Reshaping a nanobody against a Clostridium DUF2004 protein

The surface in question lies on a DUF2004 domain-containing protein from Clostridium, where a strand, its flanking loops and nearby helices present a mix of acidic and hydrophobic side chains. A 125-residue nanobody starts out covering it with its CDR2 loop and some framework. All structures and effects on binding here are inferred by computation, not observed.

Target sequence: MNKSGIIKFLNENELSDIQEIEYKEGLVLRFFYDFDDVELDGAKAYSNEESDYEEESAEWYSEFFLPYLNDTAIDNVTDIVDELNEEFGVETQFISYDIDSSNYSYNEFVAVFFEGDKKIDIDDVMDELGL

Starting nanobody: DVQLVESGGGLVQPGGSLRLSCAASGRISDDWDTGWFRQAPGKEREFVVAILSSGVTIDAVSLEGRFTISRDNAKNTVYLQINSLRPEDTAVYYCASKDDSGNPRSLLSGRGAYWGQGTLVTVSS

In silico complex, binder last:
Amino acid sequence: MNKSGIIKFLNENELSDIQEIEYKEGLVLRFFYDFDDVELDGAKAYSNEESDYEEESAEWYSEFFLPYLNDTAIDNVTDIVDELNEEFGVETQFISYDIDSSNYSYNEFVAVFFEGDKKIDIDDVMDELGL
Amino acid sequence: DVQLVESGGGLVQPGGSLRLSCAASGRISDDWDTGWFRQAPGKEREFVVAILSSGVTIDAVSLEGRFTISRDNAKNTVYLQINSLRPEDTAVYYCASKDDSGNPRSLLSGRGAYWGQGTLVTVSS
């Protein structure tokens, strides 16, 4: 498995602050999706249009704004990972963390990359690592 | 409250090695995640490496494995071994620690952790 190539690919697709987490098998990476102003403005516009709550109320954040950003990040990371899997001949599973209303400029991910003859489940990885 | 004291910084030549220490009052050993961060002049503080209470290590991939964390529970101390030092490693190095009841992501992101005051490492040609 081409670890340096995978890391380079993630960096080239603007995933940031890549960390390797020690694990018994596969390649376990943590990385961050940083939202740009267009994405943040879009989440605000969506939330104001779809919500009866006041902008920046607790419900506005929890029911509209933060889920929208989380979905945006998941969609983009999914696209990046699908291309990566094809190019490097690996399989990938990942999880995303909830976004904090006090700091929503990024979304955090943990992913495991492995060759297709292995049976690795990200939920088992997270449980074994205590993450 | 936890108090962290970094030591071991100094002036070193490129290609050299240095070991930093982070001594804690109390409970850095069994229940605490501990990490190292650094801040170069004019730059944002960046993550270097962490050791979780479980013993799992997490490394910034950009640092190419030159930084190794270890823990000595008997001394209540966490160490950072820096090898193959380069001028770009010049920075103030901070240790940070948080109990297991805290969010490990906060430590690794640098948020909500107890911080030491830092120790300066200067790598000069």
């Amino acid at each position: 498995m081409n670890k340096s190539g995978i890391i380079k690919f993630l960096n080239e697709n603007e995933l940031s602050d890549i960390q390797e987490i020690e694990y018994k098998e596969g390649l376990v990476l943590r990385f961050f999706y940083d939202f740009d102003d267009v994405e943040l403005d879009g989440a605000k516009a969506y939330s104001n249009e779809e919500s009866d709550y006041e902008e920046e109320s607790a419900e506005w954040y929890s029911e509209f704004f933060l889920p929208y950003l989380n979905d945006t990040a998941i969609d983009n990371v999914t696209d990046i990972v699908d291309e990566l899997n094809e190019e490097f001949g690996v399989e990938t599973q990942f999880i995303s963390y909830d976004i904090d209303s006090s700091n929503y400029s990024y979304n955090e991910f943990v992913a495991v990359f492995f060759e297709g003859d292995k049976k690795i489940d990200i939920d088992d990885v997270m449980d074994e690592l205590g993450l | 409250d936890v108090q962290l004291v970094e030591s071991g910084g100094g002036l070193v030549q490129p290609g050299g090695s240095l070991r930093l220490s982070c001594a804690a009052s109390g409970r850095i050993s069994d229940d605490w995640d501990t990490g190292w961060f650094r801040q170069a002049p004019g730059k944002e503080r960046e993550f270097v490496v962490a050791i979780l209470s479980s013993g799992v290590t997490i490394d910034a991939v950009s640092l190419e494995g030159r930084f190794t964390i270890s823990r000595d529970n008997a001394k209540n101390t966490v160490y950072l071994q820096i090898n193959s030092l380069r001028p770009e490693d010049t920075a103030v190095y901070y240790c940070a620690s948080k109990d297991d009841s805290g969010n490990p992501r906060s430590l690794l992101s640098g948020r909500g952790a107890y911080w030491g005051q830092g120790t300066l490492v200067t790598v000069s040609s």

Numbering is sequential along each chain, not an antibody scheme. Initially, the binder's Thr57, Asp59 and Val61 form backbone hydrogen bonds with the target's Glu22, Glu20 and Ile18, respectively. Each step applies a set of swaps to the best design so far and is compared with it. Swaps and the residues they replace always belong to the binder.

What do V56I and R105K do? Val56 in CDR2 rests against the target's Leu129, while Arg105 in CDR3 has no consistent partner. Result: predicted affinity falls sharply. No reliable pose emerges, so contacts cannot explain why such conservative swaps cost so much.

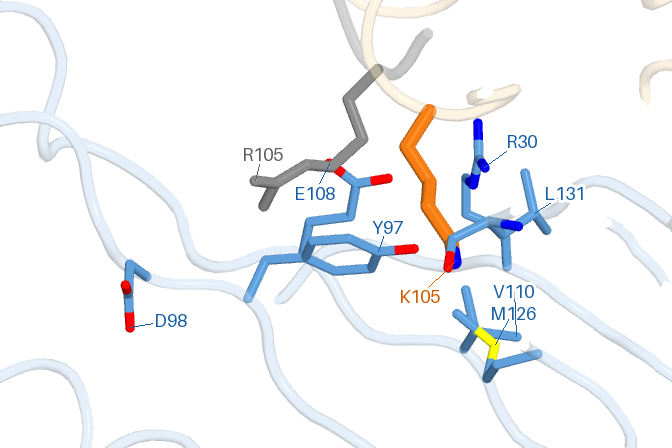
R105K overlaid on the earlier pose near the target's Arg30, Tyr97 and Leu131, with the old side chain gray, the new one orange and target residues blue. In every panel, a dashed line is a polar contact in that particular model; a bond that most other predictions lack is treated as absent in the text.

How about S54R, I58A and R111Q? In CDR2, Ser54 grazes the target's Leu129 and Ile58 sits against its Gln19 and Ile21. Arg111 in CDR3 has no regular contact. Result: the set is predicted to be beneficial and is carried forward. Arg54 hydrogen-bonds to the target backbone at Asp127 and Glu128 and lies against Leu129 and Gly130. Ala58 keeps only light contact, and Gln111 stays unengaged. Arginine's long reach may outweigh the lost packing, though no swap is isolated.

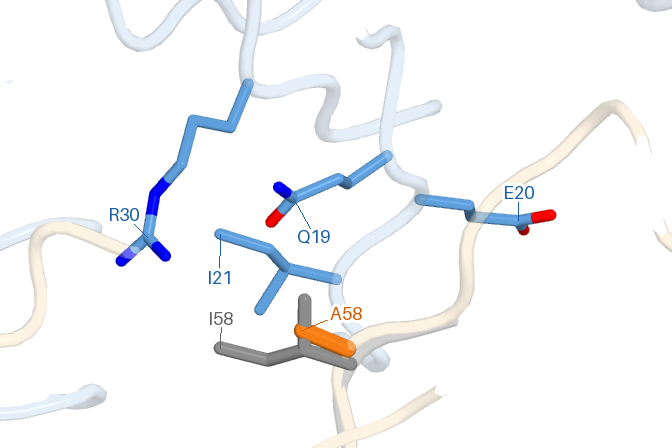
I58A beside the target's Gln19, Glu20, Ile21 and Arg30.

What happens with L52R, V56R and Q111R? Leu52 in CDR2 brushes the target's Ile21, Arg30 and Leu131, Val56 meets its Leu129, and Gln111 has no partner. Result: these are predicted to impair binding severely. The complex cannot be modelled with confidence. Placing positive charges among hydrophobic side chains, near the target's own Arg30, is a plausible cause.

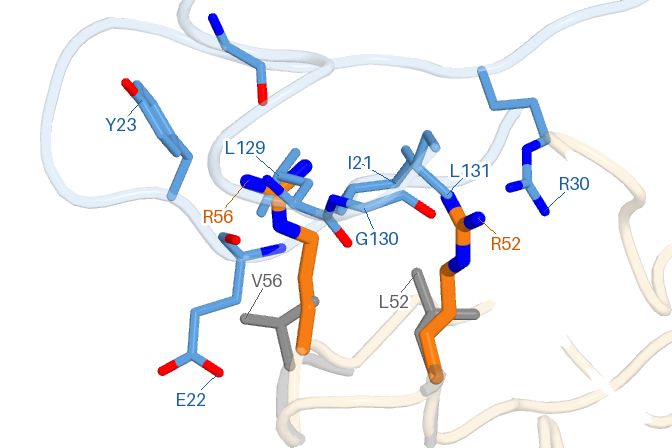
V56R and L52R overlaid on the earlier pose near the target's Ile21, Arg30, Leu129 and Leu131.

And L52F, V56L and N103S? Leu52 and Val56 sit as before, while Asn103 in CDR3 lies against the target's Phe32 and hydrogen-bonds to its Glu108. Result: predicted affinity falls. Phe52 presses against the target's Ile21 and Leu131, and Leu56 against Glu22 and Leu129, but the shorter Ser103 loses the hydrogen bond. The added packing may not make up for that loss.

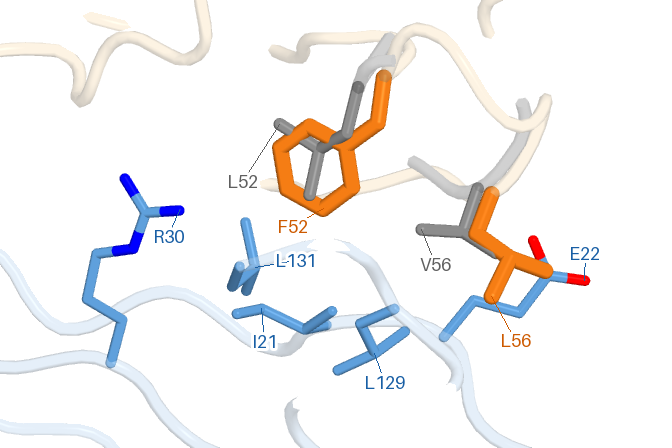
V56L and L52F with the target's Ile21, Glu22, Leu129 and Leu131.

What comes of L52A and S53M? Leu52 lightly touches the target's Ile21, Arg30 and Leu131, and neighboring Ser53 makes no lasting contact. Result: the pair is predicted to be strongly deleterious. With no dependable pose, either the lost bulk at 52 or the added bulk at 53 could be responsible.

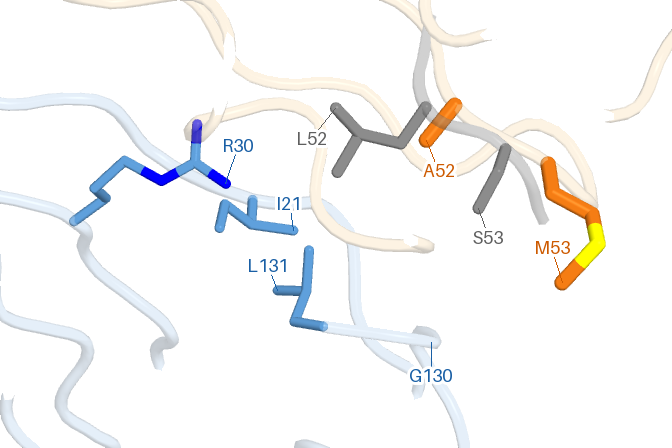
L52A and S53M overlaid on the earlier pose near the target's Ile21, Arg30 and Leu131.

How do R54S, P104L and Q111R fare? Arg54 holds the target backbone at Asp127 and Glu128, Pro104 in CDR3 nestles against the target's Gln19 and Phe32, and Gln111 is free. Result: a steep drop in predicted affinity. The binder's placement becomes uncertain. Serine probably cannot span arginine's reach, and removing proline may loosen the loop.

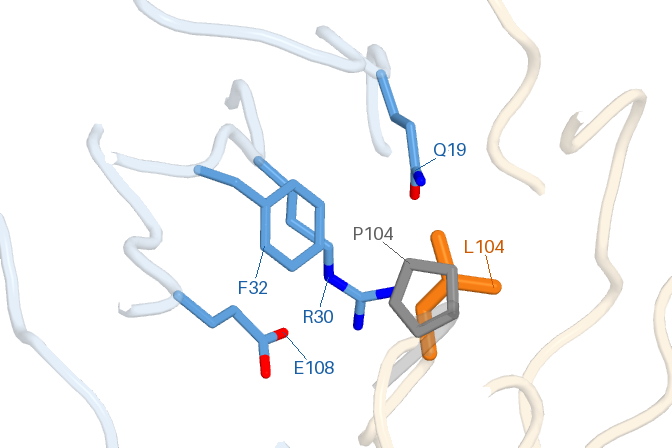
P104L overlaid on the earlier pose near the target's Gln19 and Phe32.

What about T57Y, G102Q and R105Y? Thr57 pairs its backbone with the target's Glu22, and Gly102 in CDR3 skims its Arg30. In the best design so far, Arg105 forms salt bridges with the target's Asp17 and Asp34, hydrogen-bonds to Ser16 and lies against Phe32 and Tyr106. Result: the swaps are predicted to impair binding greatly. No convincing pose remains. Losing the salt bridges without gaining other contacts is one possible explanation.

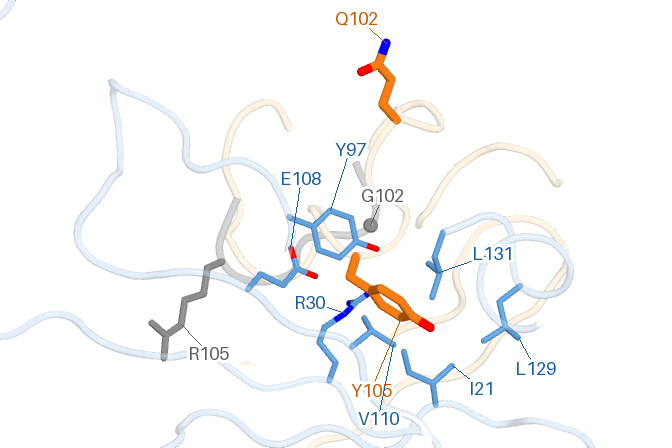
R105Y and G102Q overlaid on the earlier pose near the target's Arg30, Tyr97 and Leu131.

What follows from N103R, S106Y and Q111R? Asn103 engages the target's Phe32 and Glu108, Ser106 grazes the target's Tyr106, and Gln111 has no partner. Result: this step is predicted to be deleterious. The pose shifts. The binder's new Tyr106 hydrogen-bonds to the target's Asp98 backbone, and Arg111 to its Ser102. However, Arg103 finds no partner and Arg105 lets go of the target's Ser16 and Asp17, so the gains seem not to cover the losses.

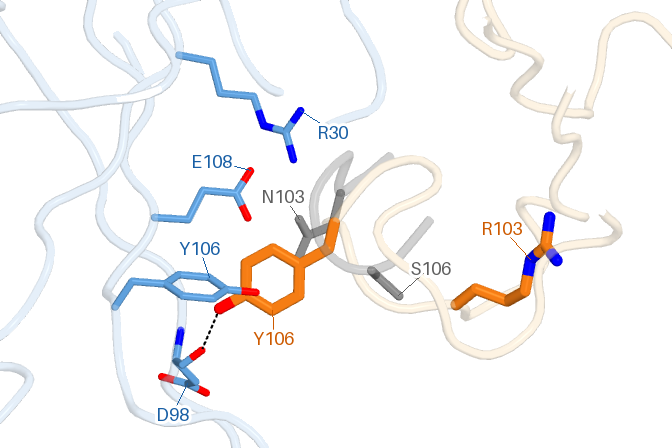
N103R and S106Y near the target's Asp98, Tyr106 and Glu108, with the old binder overlaid on the new pose.

Where do T57S, G102L and R105D lead? Thr57 bonds to the target's Glu22 backbone, Gly102 lies by its Arg30, and Arg105 pairs with its Asp17 and Asp34. Result: predicted affinity plunges. There is no trustworthy pose to inspect, but an aspartate facing those target aspartates would be expected to repel them.

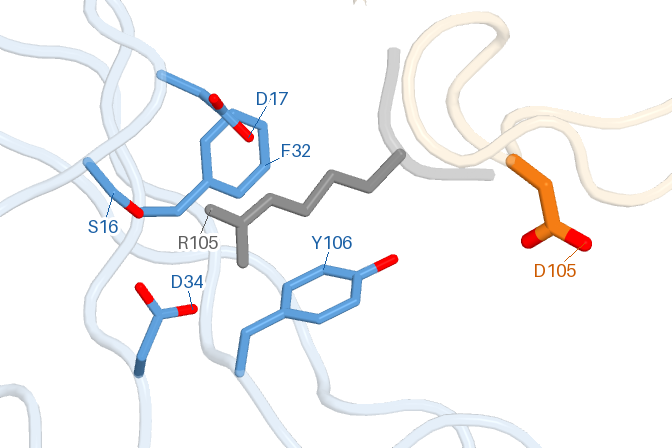
R105D overlaid on the earlier pose near the target's Asp17, Phe32 and Asp34.

What is the effect of G102N, N103S and R105L? Gly102 skims the target's Arg30, Asn103 bonds to its Glu108, and Arg105 holds the acidic patch. Result: the set is predicted to be neutral and is not kept. The pose shifts, and Asn102 and Ser103 make no steady contact. Leu105 settles against the target's Arg30 and Leu131, with its backbone hydrogen-bonding to Arg30. Hydrophobic packing at this other site apparently can offset the lost polar contacts.

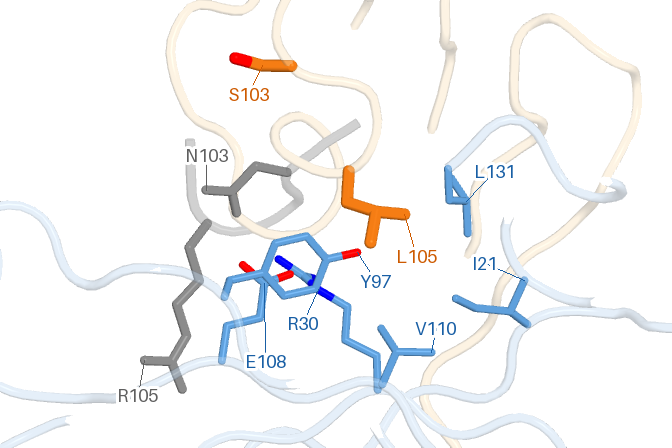
R105L and N103S near the target's Arg30, Glu108 and Leu131, with the old binder overlaid on the new pose.

What do W32Y and S109N change? Neither Trp32 in CDR1 nor Ser109 in CDR3 consistently touches the target. Result: they are predicted to improve binding, and both are kept. Tyr32 stays out of contact, but Asn109 hydrogen-bonds to the target's Asn103, and the binder's own Asn103 gains packing against the target's Arg30. The longer amide at 109 may help, though an indirect effect of Tyr32 is possible.

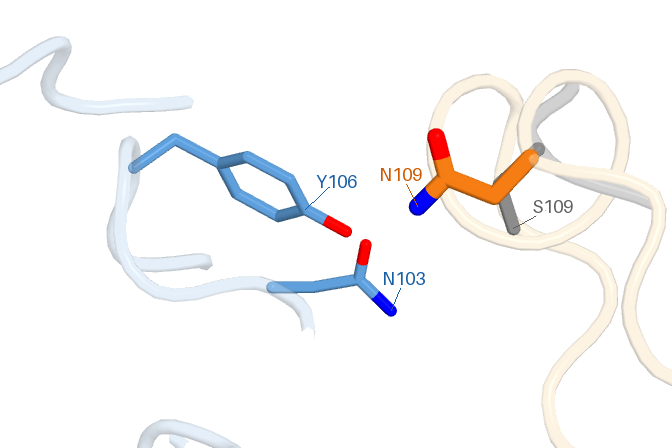
S109N with the target's Asn103 and Tyr106.

How does the design respond to A58I and R105W? Ala58 lightly touches the target's Gln19 to Ile21 and Arg30, and Arg105 still pairs with its Asp17 and Asp34. Result: predicted affinity rises, making this the best design so far. The pose shifts. Trp105 lodges among the target's Ile21, Arg30, Tyr97, Val110 and Leu131 and hydrogen-bonds to Tyr97, while the restored Ile58 meets Ile21. The broad indole ring seems to suit this largely hydrophobic site, although the swaps share the credit. Elsewhere, Arg54 loses its bond to the target's Asp127, and Asp59 ends up near the like-charged target Glu20.

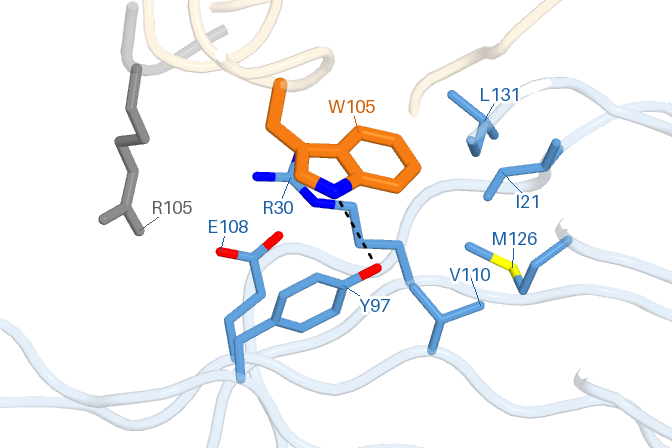
R105W among the target's Ile21, Arg30, Tyr97, Val110 and Leu131, with the old binder overlaid on the new pose.

What about V56I, T57R and L108F? Val56 rests on the target's Leu129, Thr57 hydrogen-bonds to its Glu22, and Leu108 in CDR3 brushes its Gln19 and Arg30. Result: the trio is predicted to impair binding. Ile56 keeps the Leu129 contact, Arg57 makes a salt bridge with Glu22, and Phe108 leans on Gln19. Yet Trp105 loses the target's Val110 and Asn109 loses a hydrogen bond to Arg30, suggesting that CDR3 is nudged out of place.

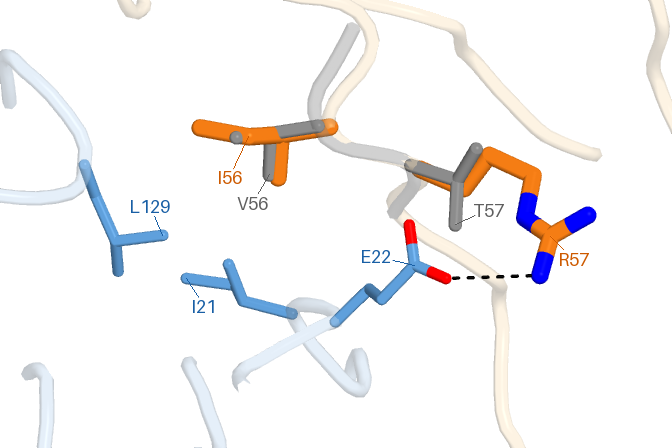
T57R and V56I with the target's Ile21, Glu22 and Leu129.

How do L52M and N109E compare? In the current pose, Leu52 sits against the target's Leu131 and Asn109 hydrogen-bonds to its Arg30. Result: predicted affinity is essentially unchanged, and neither swap is kept. Glu109 forms a salt bridge with Arg30, while Met52 only grazes Leu131. The effects may cancel, or both may be small.

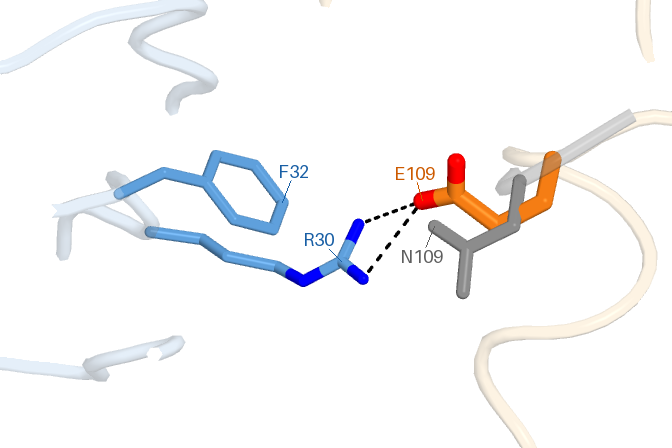
N109E with the target's Arg30 and Phe32.

What do V56T, T57S and D59W bring? Val56 contacts the target's Leu129, Thr57 bonds to its Glu22, and Asp59 in CDR2 pairs with the Glu20 backbone while their negative charges sit close together. Result: the set is predicted to be beneficial and is carried forward. The backbone pairing survives. Trp59 lies across the target's Glu20 and Glu22, Thr56 touches Glu22 and Leu129, and Ser57 also rests on Glu22. Replacing charge repulsion with packing is a likely reason, though D59W is not tested alone.

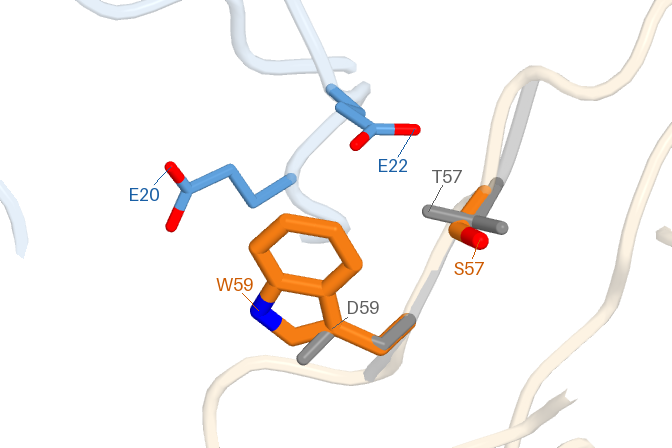
D59W and T57S with the target's Glu20 and Glu22.

That design is the best overall, with a confidently modelled interface and predicted binding far better than at the start. It carries W32Y, S54R, V56T, T57S, D59W, R105W, S109N and R111Q.

Final nanobody: DVQLVESGGGLVQPGGSLRLSCAASGRISDDYDTGWFRQAPGKEREFVVAILSRGTSIWAVSLEGRFTISRDNAKNTVYLQINSLRPEDTAVYYCASKDDSGNPWSLLNGQGAYWGQGTLVTVSS

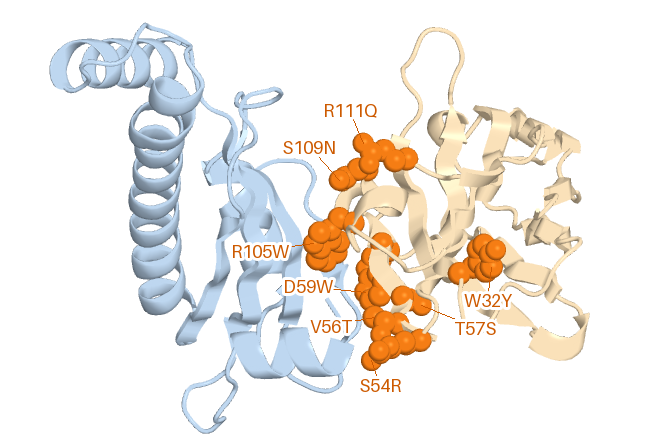
The whole final complex, with the target pale blue, the binder pale orange and side chains that differ from the start as orange spheres.

The predictions favor a binder whose positions 57, 59 and 61 pair their backbones with the target's Glu22, Glu20 and Ile18. Around that pairing, they favor small side chains at 56 and 57, isoleucine at 58 against the target's Ile21, and an uncharged aromatic at 59 over the glutamates. The binder's framework Phe47 and Val61 cover the target's Gln19, while its Leu52 and Pro104 meet the target's Leu131. In CDR3, they favor tryptophan at 105 in the site around the target's Tyr97, and a hydrogen-bond acceptor at 109 facing its Arg30.

The predictions argue against arginine or alanine at binder position 52, side chains larger than valine at 56, and negative charge at 59 or 105. Nor does any aromatic necessarily do at 105, since the tyrosine variant fares poorly. Because the swaps come in groups, these preferences are inferences about combinations.